# Designing a nanobody against an archaeal DUF86 protein

The target was a DUF86 domain-containing protein from Archaea, and the binder was a 117-residue nanobody.

Target sequence: MKDRVYLLHILESIDLVEEYMRGKSKEDLEENQELQDAIIRRITVIGEAVKNISEELKKANTTIPWTNIAGTRDILVHKYFGVDLNMLWIVINEKLPDLKRKIRSIVQGL

Starting nanobody: EVQLVESGGGLVQPGGSLRLSCAASGGTSFFNIYGWFRQAPGKEREFVAAIDADSGSTAYADSVKGRFTISADNSKNTAYLQMNSLKPEDTAVYYCAKLNSFLQPDWGQGTLVTVSS

Predicted structure:
Amino acid sequence: MKDRVYLLHILESIDLVEEYMRGKSKEDLEENQELQDAIIRRITVIGEAVKNISEELKKANTTIPWTNIAGTRDILVHKYFGVDLNMLWIVINEKLPDLKRKIRSIVQGL
Amino acid sequence: EVQLVESGGGLVQPGGSLRLSCAASGGTSFFNIYGWFRQAPGKEREFVAAIDADSGSTAYADSVKGRFTISADNSKNTAYLQMNSLKPEDTAVYYCAKLNSFLQPDWGQGTLVTVSS
Repeated sequence: MKDRVYLLHILESIDLVEEYMRGKSKEDLEENQELQDAIIRRITVIGEAVKNISEELKKANTTIPWTNIAGTRDILVHKYFGVDLNMLWIVINEKLPDLKRKIRSIVQGL
Repeated sequence: EVQLVESGGGLVQPGGSLRLSCAASGGTSFFNIYGWFRQAPGKEREFVAAIDADSGSTAYADSVKGRFTISADNSKNTAYLQMNSLKPEDTAVYYCAKLNSFLQPDWGQGTLVTVSS
């Protein structure tokens, strides 16, 4: 099923973010431009995957804000004042794990 | 696009307290993360505090830890910054921000806080 492929791409990208951040502190993230770029890149891949998911699946799973997630495809990577790293830290530790749980649940019911 | 309106700024003596409010409208909630930033005259805008309004998780700049408390009320689409033990160094325009889908803050207009003896 086409949707399953894109849902798995979302999970893979979240897994990569978790791998990149393993053993890393907020200060490590702040000091490492390459790490910042890698994480933001994974988030844009998530947004691209969401754009390819069927409207039928999206309508059946309204607790996920599909339109907002799709917007992440267009993230402008990084100018001094563009991405706030304190807010990105919260996204990494709170929002991506929540999305992962929801996407896993969808995949399991296919 | 979210619209943010700050209120609660003013003049206060050192050691005093103020509570700032930030009302949001028109946005969506994928991230649902609010931030407070401040800009003192002649300085760059700096981070003060952030909250994930869904989980309640918070982050603070070291300079305000223990004195400032960020909170959120999702029923009112509002974030708050309780500022205690204010110092002259806290004098700044305080800006509310809400994280958008591009991982960038949408900004409010700012509210002036002046701490002066």

Every structure and binding outcome described here was computed, and none was measured. Residues are numbered sequentially along each chain, without an antibody numbering scheme.

The starting design sat on a largely helical surface. In CDR1, Phe30 lay against target Pro65, Asn68 and Ile69, Phe31 against Thr72 and Val91, and Ile33 against Met87, Ile90 and Lys95. CDR2 was more polar: Asp52 and Asp54 formed salt bridges with target Lys95, while Ser55 and Ser57 hydrogen-bonded to Glu94. CDR3 ran from target Met87 to Asn68 and Asp74, with its Leu103 among target Ile43, Ile75, Val83 and Leu88. Framework Phe37 and Phe47 touched target Asp84 and Asn86, respectively.

Each design made a pair of nanobody substitutions in the best sequence so far, called the parent, which was replaced only when predicted binding improved.

## 1. Phe30Pro and Asp52Pro

With Phe30Pro and Asp52Pro, predicted binding was much weaker. No reliable pose emerged. The substitutions removed an aromatic ring from beside target Pro65 and Ile69 and a salt bridge to Lys95. Proline also restricts the backbone, so either loop may have been distorted.

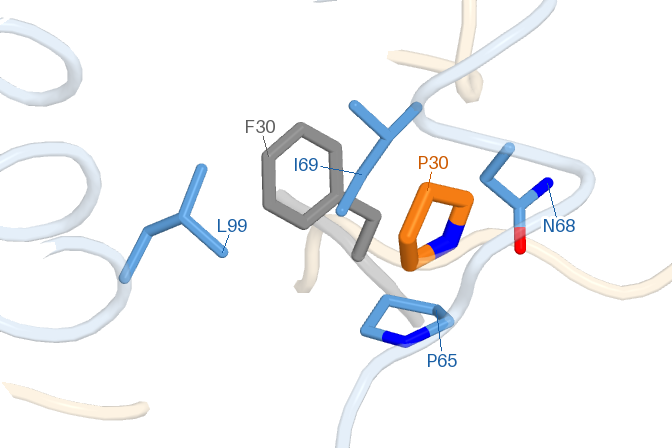
Phe30Pro overlaid on the parent's pose, with the old side chain in gray, the new one in orange, and target Pro65, Asn68, Ile69 and Leu99 in blue. These views use one predicted model apiece and draw its polar contacts as dashes; the discussion ignores those that don't recur across predictions.

## 2. Lys98Ser and Ser101Gly

Lys98Ser with Ser101Gly was predicted to be very damaging, and the nanobody could not be placed with confidence. Ser101 had hydrogen-bonded to the backbone of target Asn68, whereas Lys98 only grazed Met87. Glycine has no hydroxyl and adds flexibility, which may have loosened CDR3.

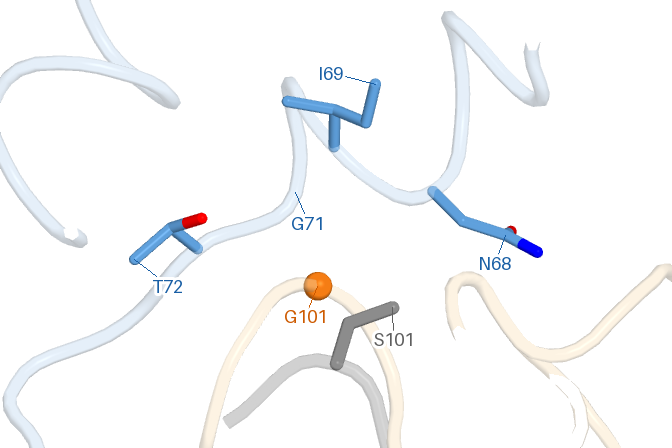
Ser101Gly beside target Asn68, Ile69, Gly71 and Thr72.

## 3. Leu103Asn and Gln104His

Computed binding went down sharply with Leu103Asn and Gln104His. In a shifted pose, Asn103 lay by target Gly71 and hydrogen-bonded to the Thr72 backbone, while residue 104 moved from target Gly82 to Asp74. A polar amide was probably a poor replacement for leucine in the hydrophobic cluster around target Ile75 and Leu88.

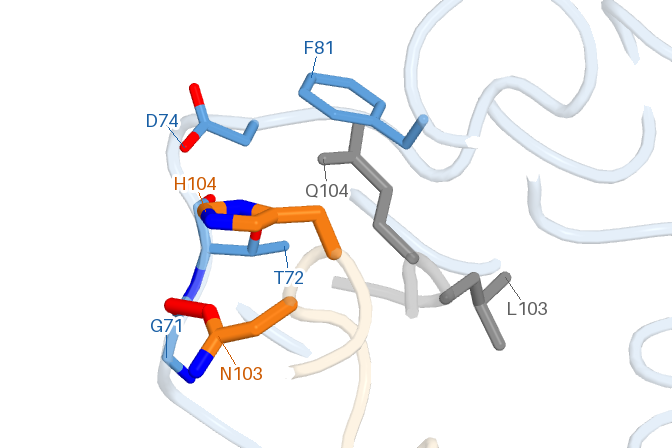
Leu103Asn and Gln104His near target Gly71, Thr72, Asp74 and Phe81, with the parent overlaid on the new pose.

## 4. Phe30Tyr and Tyr34Leu

Phe30Tyr and Tyr34Leu were predicted to be tolerated, with little change, so the parent stayed. Tyr30 gave up packing with target Pro65 and Ile69 but still touched Asn68 and made a backbone hydrogen bond to it. Nanobody Ser29 also bonded to Asn68, perhaps compensating. Leu34, like the tyrosine before it, hardly reached target Met87.

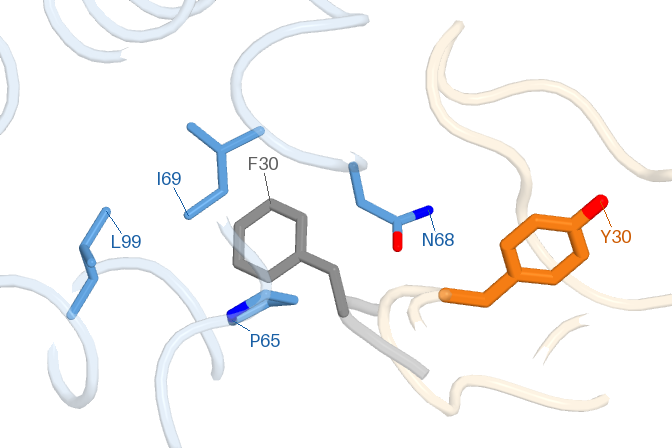
Phe30Tyr beside target Pro65, Asn68, Ile69 and Leu99.

## 5. Asp52Ser and Ser101Asp

The design with Asp52Ser and Ser101Asp was predicted to bind better and became the parent. Asp52 had paired with target Lys95, but also sat near the like charge of Glu94. Serine surrendered the salt bridge and hydrogen-bonded to Glu94, plausibly relieving that repulsion. Asp101 hydrogen-bonded to target Asn68 itself, where serine had bonded to its backbone. Nanobody Phe30 also gained contact with target Leu99. Either substitution could have supplied the improvement.

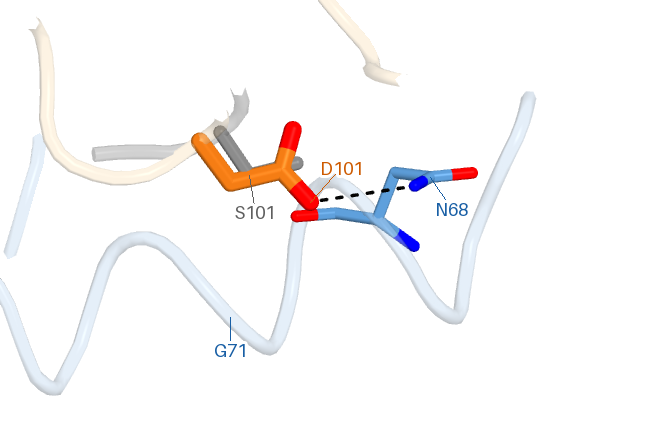
Ser101Asp beside target Asn68 and Gly71.

## 6. Asp54Gln and Leu99Gln

Asp54Gln and Leu99Gln were expected to reduce affinity greatly. The pose became uncertain. Neutral glutamine could not reproduce the salt bridge from Asp54 to target Lys95, and a polar side chain at nanobody position 99 probably suited target Met87 less than leucine had.

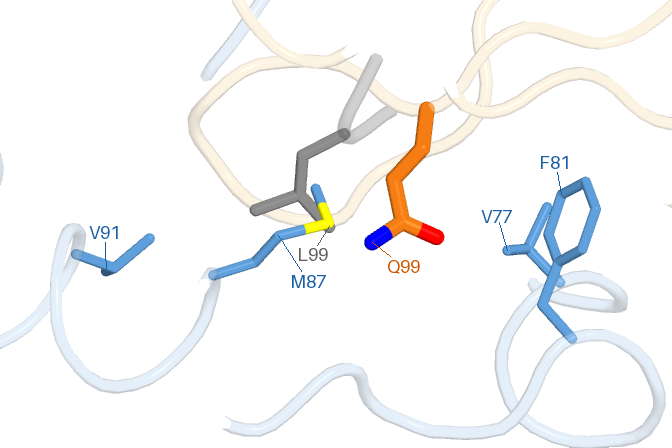
Nanobody Leu99Gln with target Val77, Phe81, Met87 and Val91.

## 7. Phe31Trp and Asp54Trp

Predicted binding fell steeply with Phe31Trp and Asp54Trp. Trp31 kept the phenylalanine's contacts and also packed against target Ile43, Lys95 and Leu96. Trp54 rested on target Asp98 without the salt bridge to Lys95, and nanobody Ser55 lost its hydrogen bond to Glu94. The polar losses or the added bulk may have outweighed the extra packing.

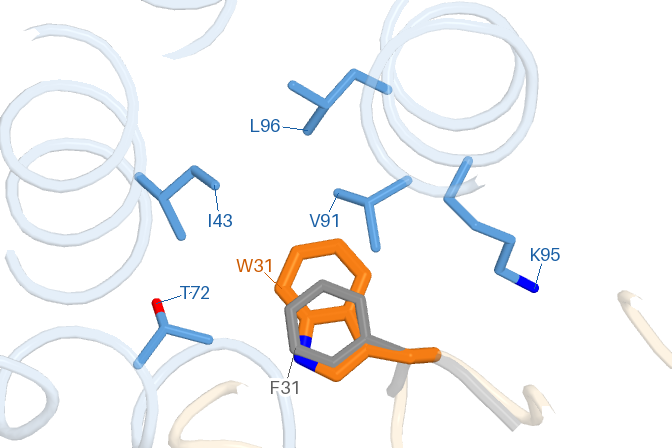
Phe31Trp among target Ile43, Thr72, Val91, Lys95 and Leu96.

## 8. Phe30Leu and Ser52Ala

Phe30Leu with Ser52Ala was predicted to bind far worse and gave no dependable pose. Leucine may have covered the patch around target Pro65, Ile69 and Leu99 less well than a flat ring, and alanine could not make serine's hydrogen bond to Glu94.

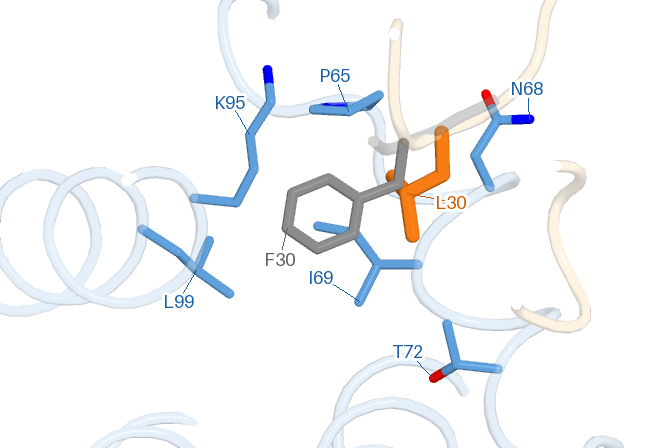
Phe30Leu overlaid on the parent's pose, beside target Pro65, Asn68, Ile69, Thr72, Lys95 and Leu99.

## 9. Phe30Ile and Tyr34Ser

For Phe30Ile and Tyr34Ser, computed binding went down heavily. The pose shifted, and Ile30 met target Val50 in place of the phenylalanine's partners. Nanobody Phe31 lost target Thr72, and Phe102 lost Asp74. Branched isoleucine may have fitted poorly, although Ser34, still marginal to the interface, could have weakened the nanobody's own packing.

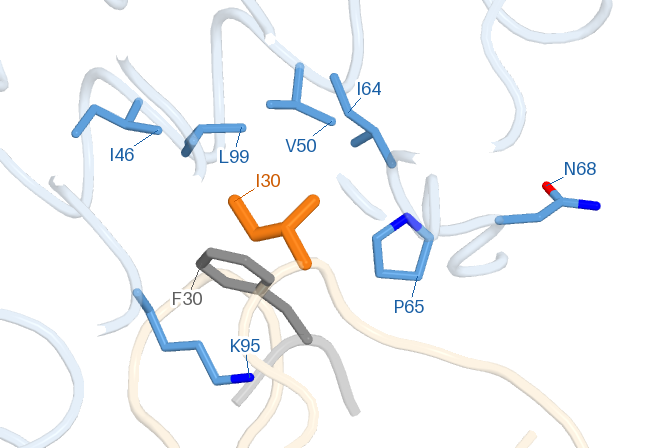
Phe30Ile with target Ile46, Val50, Ile64, Pro65, Asn68, Lys95 and Leu99.

## 10. Phe31Ile and Asp101Glu

Phe31Ile and Asp101Glu were predicted to be strongly damaging, leaving the binding mode unresolved. Isoleucine removed the ring that had lain against target Thr72 and Val91. Glutamate kept the charge of Asp101, but its extra length may have spoiled the hydrogen bond to target Asn68.

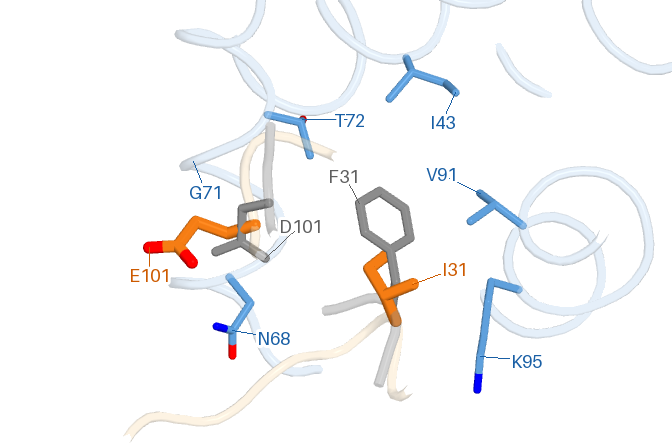
Asp101Glu and Phe31Ile with target Ile43, Asn68, Gly71, Thr72, Val91 and Lys95.

## 11. Ile51Phe and Phe102Tyr

Ile51Phe and Phe102Tyr left predicted binding about the same, and neither was carried forward. Tyr102 lay against target Asp74, Ile75 and His78 just as phenylalanine had, suggesting room for a hydroxyl but little use for it. Position 51 remained at the fringe, near target Ile90.

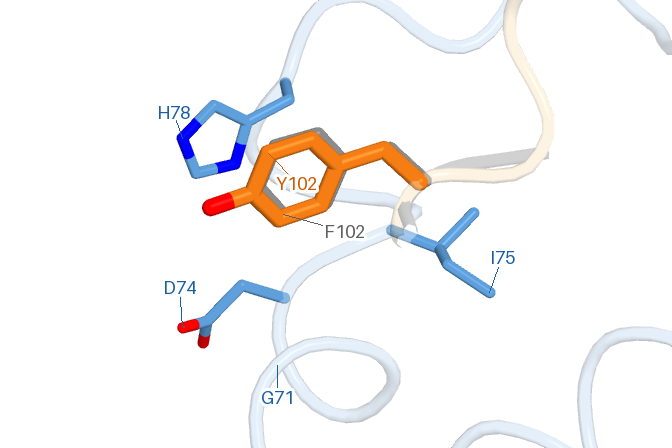
Phe102Tyr beside target Gly71, Asp74, Ile75 and His78.

## 12. Ala97Glu and Asp101Tyr

Predicted binding was far weaker with Ala97Glu and Asp101Tyr. No convincing pose was found. Tyrosine may have been too bulky for the spot where aspartate met target Asn68, while Glu97 introduced a charge where alanine had just brushed hydrophobic target Met87.

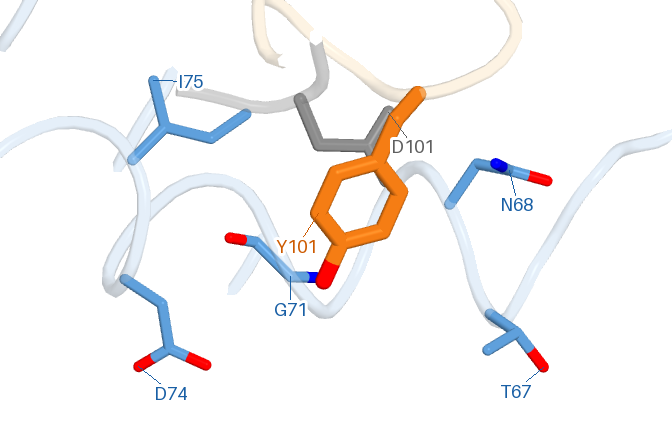
Asp101Tyr with target Thr67, Asn68, Gly71, Asp74 and Ile75.

## 13. Gly35Asp and Ser52Gly

Gly35Asp together with Ser52Gly was expected to reduce affinity severely. The nanobody's placement was again uncertain. Asp35 added bulk and charge near target Met87 where there had been no side chain, and Gly52 lacked the hydroxyl that had bonded to Glu94.

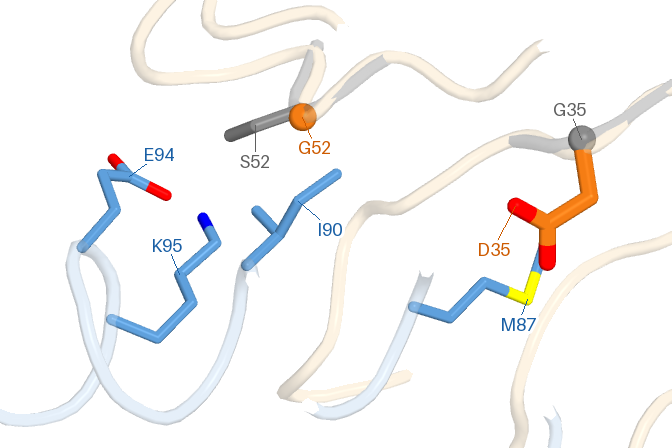
Ser52Gly and Gly35Asp overlaid on the parent's pose, with target Met87, Ile90, Glu94 and Lys95.

## 14. Ile33Asn and Pro105Gln

The design with Ile33Asn and Pro105Gln was predicted to bind much worse. It adopted a different pose, with Asn33 hydrogen-bonded to the backbone of target Phe81 and Gln105 to those of Asp74 and Ile75. These bonds apparently did not make up for losing isoleucine's packing on target Met87 and Ile90, or proline's restraint on CDR3.

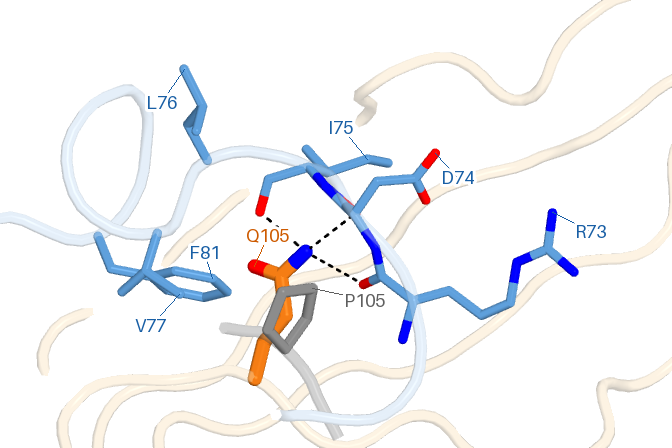
Pro105Gln near target Asp74, Ile75, Val77 and Phe81, with the parent overlaid on the new pose.

## 15. Ala50Phe and Pro105His

Computed binding dropped a long way with Ala50Phe and Pro105His, and no pose could be trusted. Ala50 had only skimmed target Met87 and Ile90, and Pro105 had hardly reached Gly82, so lost contacts explain little. Crowding at position 50 or a changed CDR3 shape were possible causes.

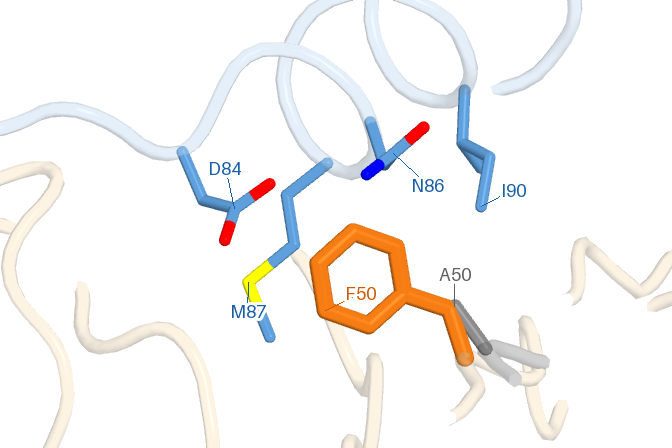
Ala50Phe with target Asp84, Asn86, Met87 and Ile90.

## 16. Ala59Leu and Ala97Met

Ala59Leu and Ala97Met were expected to enhance affinity, making this design the new parent. Both alanines had made only glancing contact. Leu59 now reached target Asn86 and Ile90, and Met97 packed against Met87. Nanobody Phe47 and Ala50 also gained contact with Met87, while Ile33 lost it. The longer nonpolar side chains probably filled spare room, though their contributions could not be separated.

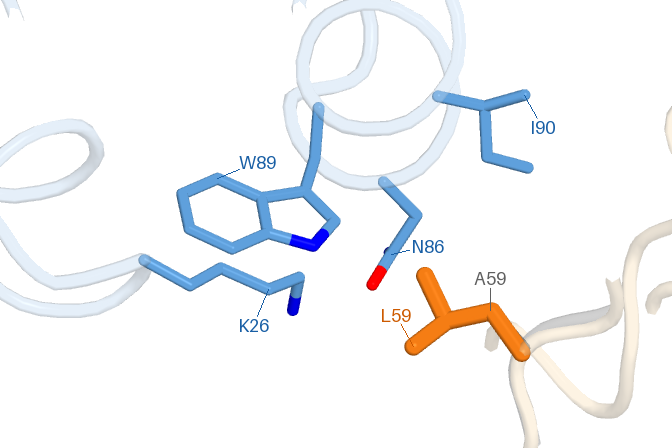
Ala59Leu beside target Lys26, Asn86, Trp89 and Ile90.

## 17. Ser52Tyr and Phe102Asn

Ser52Tyr and Phe102Asn were predicted to be highly damaging. No settled pose resulted. In this parent, Ser52 only lightly touched target Ile90 and Lys95, but tyrosine may still have been too large there. Asn102 removed the aromatic surface that had covered target Asp74, Ile75 and His78.

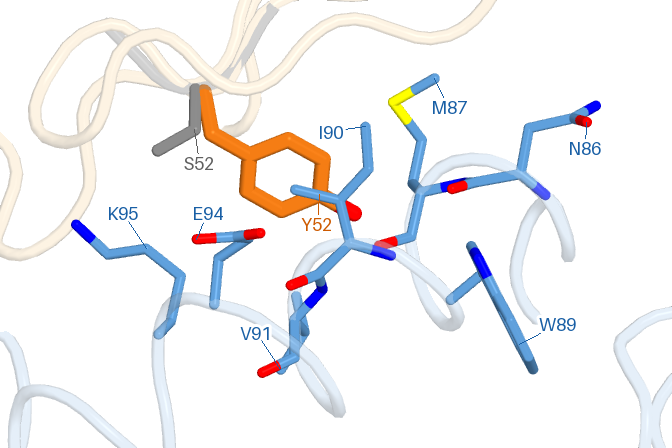
Ser52Tyr overlaid on the parent's pose, with target Met87, Ile90, Val91, Glu94 and Lys95.

## 18. Ser55Arg and Met97Ala

With Ser55Arg and Met97Ala, predicted binding was stronger, and both substitutions were kept. Ser55 had scarcely touched target Glu94 in the parent. Arginine lay along Glu94 and formed a salt bridge with Asp98, which plausibly outweighed the nearby positive charge of target Arg101. Restoring Ala97 gave up packing on target Met87, but nanobody Ile33 regained that contact and Ser52 again hydrogen-bonded to Glu94. Methionine at position 97 was thus dispensable in this setting.

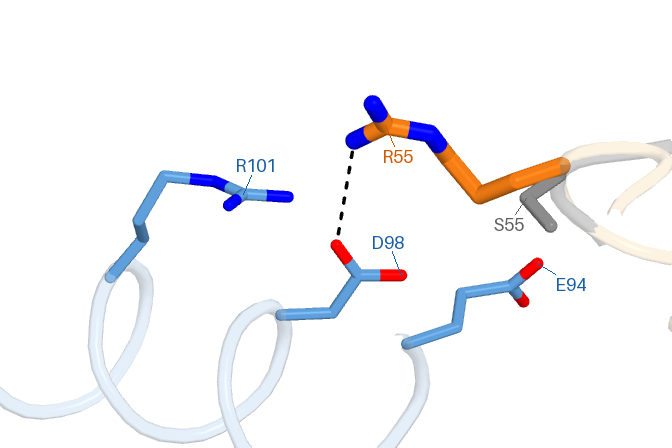
Ser55Arg beside target Glu94, Asp98 and Arg101.

## The final design and what the target wanted

Design 18 was the best overall. It carried Asp52Ser, Ser55Arg, Ala59Leu and Ser101Asp, had a confidently modelled interface, and was predicted to bind far better than the start.

Final nanobody: EVQLVESGGGLVQPGGSLRLSCAASGGTSFFNIYGWFRQAPGKEREFVAAISADRGSTLYADSVKGRFTISADNSKNTAYLQMNSLKPEDTAVYYCAKLNDFLQPDWGQGTLVTVSS

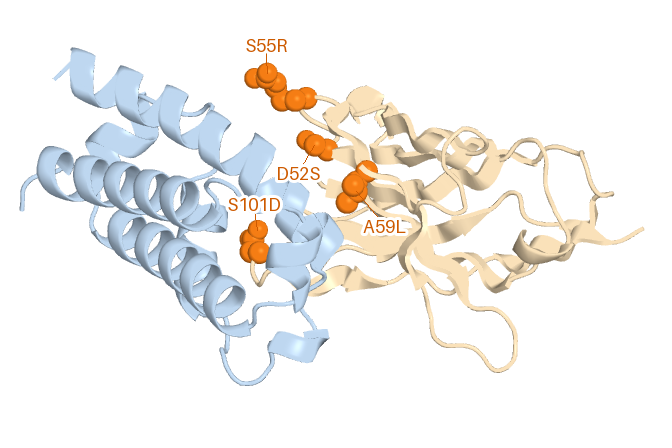
The final complex, with the target in pale blue, the nanobody in pale orange and side chains that differ from the start as orange spheres.

Because substitutions came in pairs, preferences at single positions remain inferences. The predictions favored a nonpolar core, with aromatic rings at nanobody positions 30, 31 and 102, Ile33 and Leu99 against target Met87, and Leu103 among target Ile43, Ile75, Val83 and Leu88. Tyrosine was tolerated at positions 30 and 102. Leu59 extended the packing, finally resting on target Lys26 and Asn86.

Around this core, the predictions favored matched polar groups: serines at positions 52 and 57 for target Glu94, Asp54 for target Lys95, Arg55 for target Asp98, and Asp101 for target Asn68.

The predictions argued against polar replacements in the core, aliphatic side chains in place of the CDR1 rings, large rings at positions 50, 52, 54 and 101, charges near target Met87, and loss of nanobody Pro105. New contacts alone were a poor guide, since several designs gained them while predicted binding fell.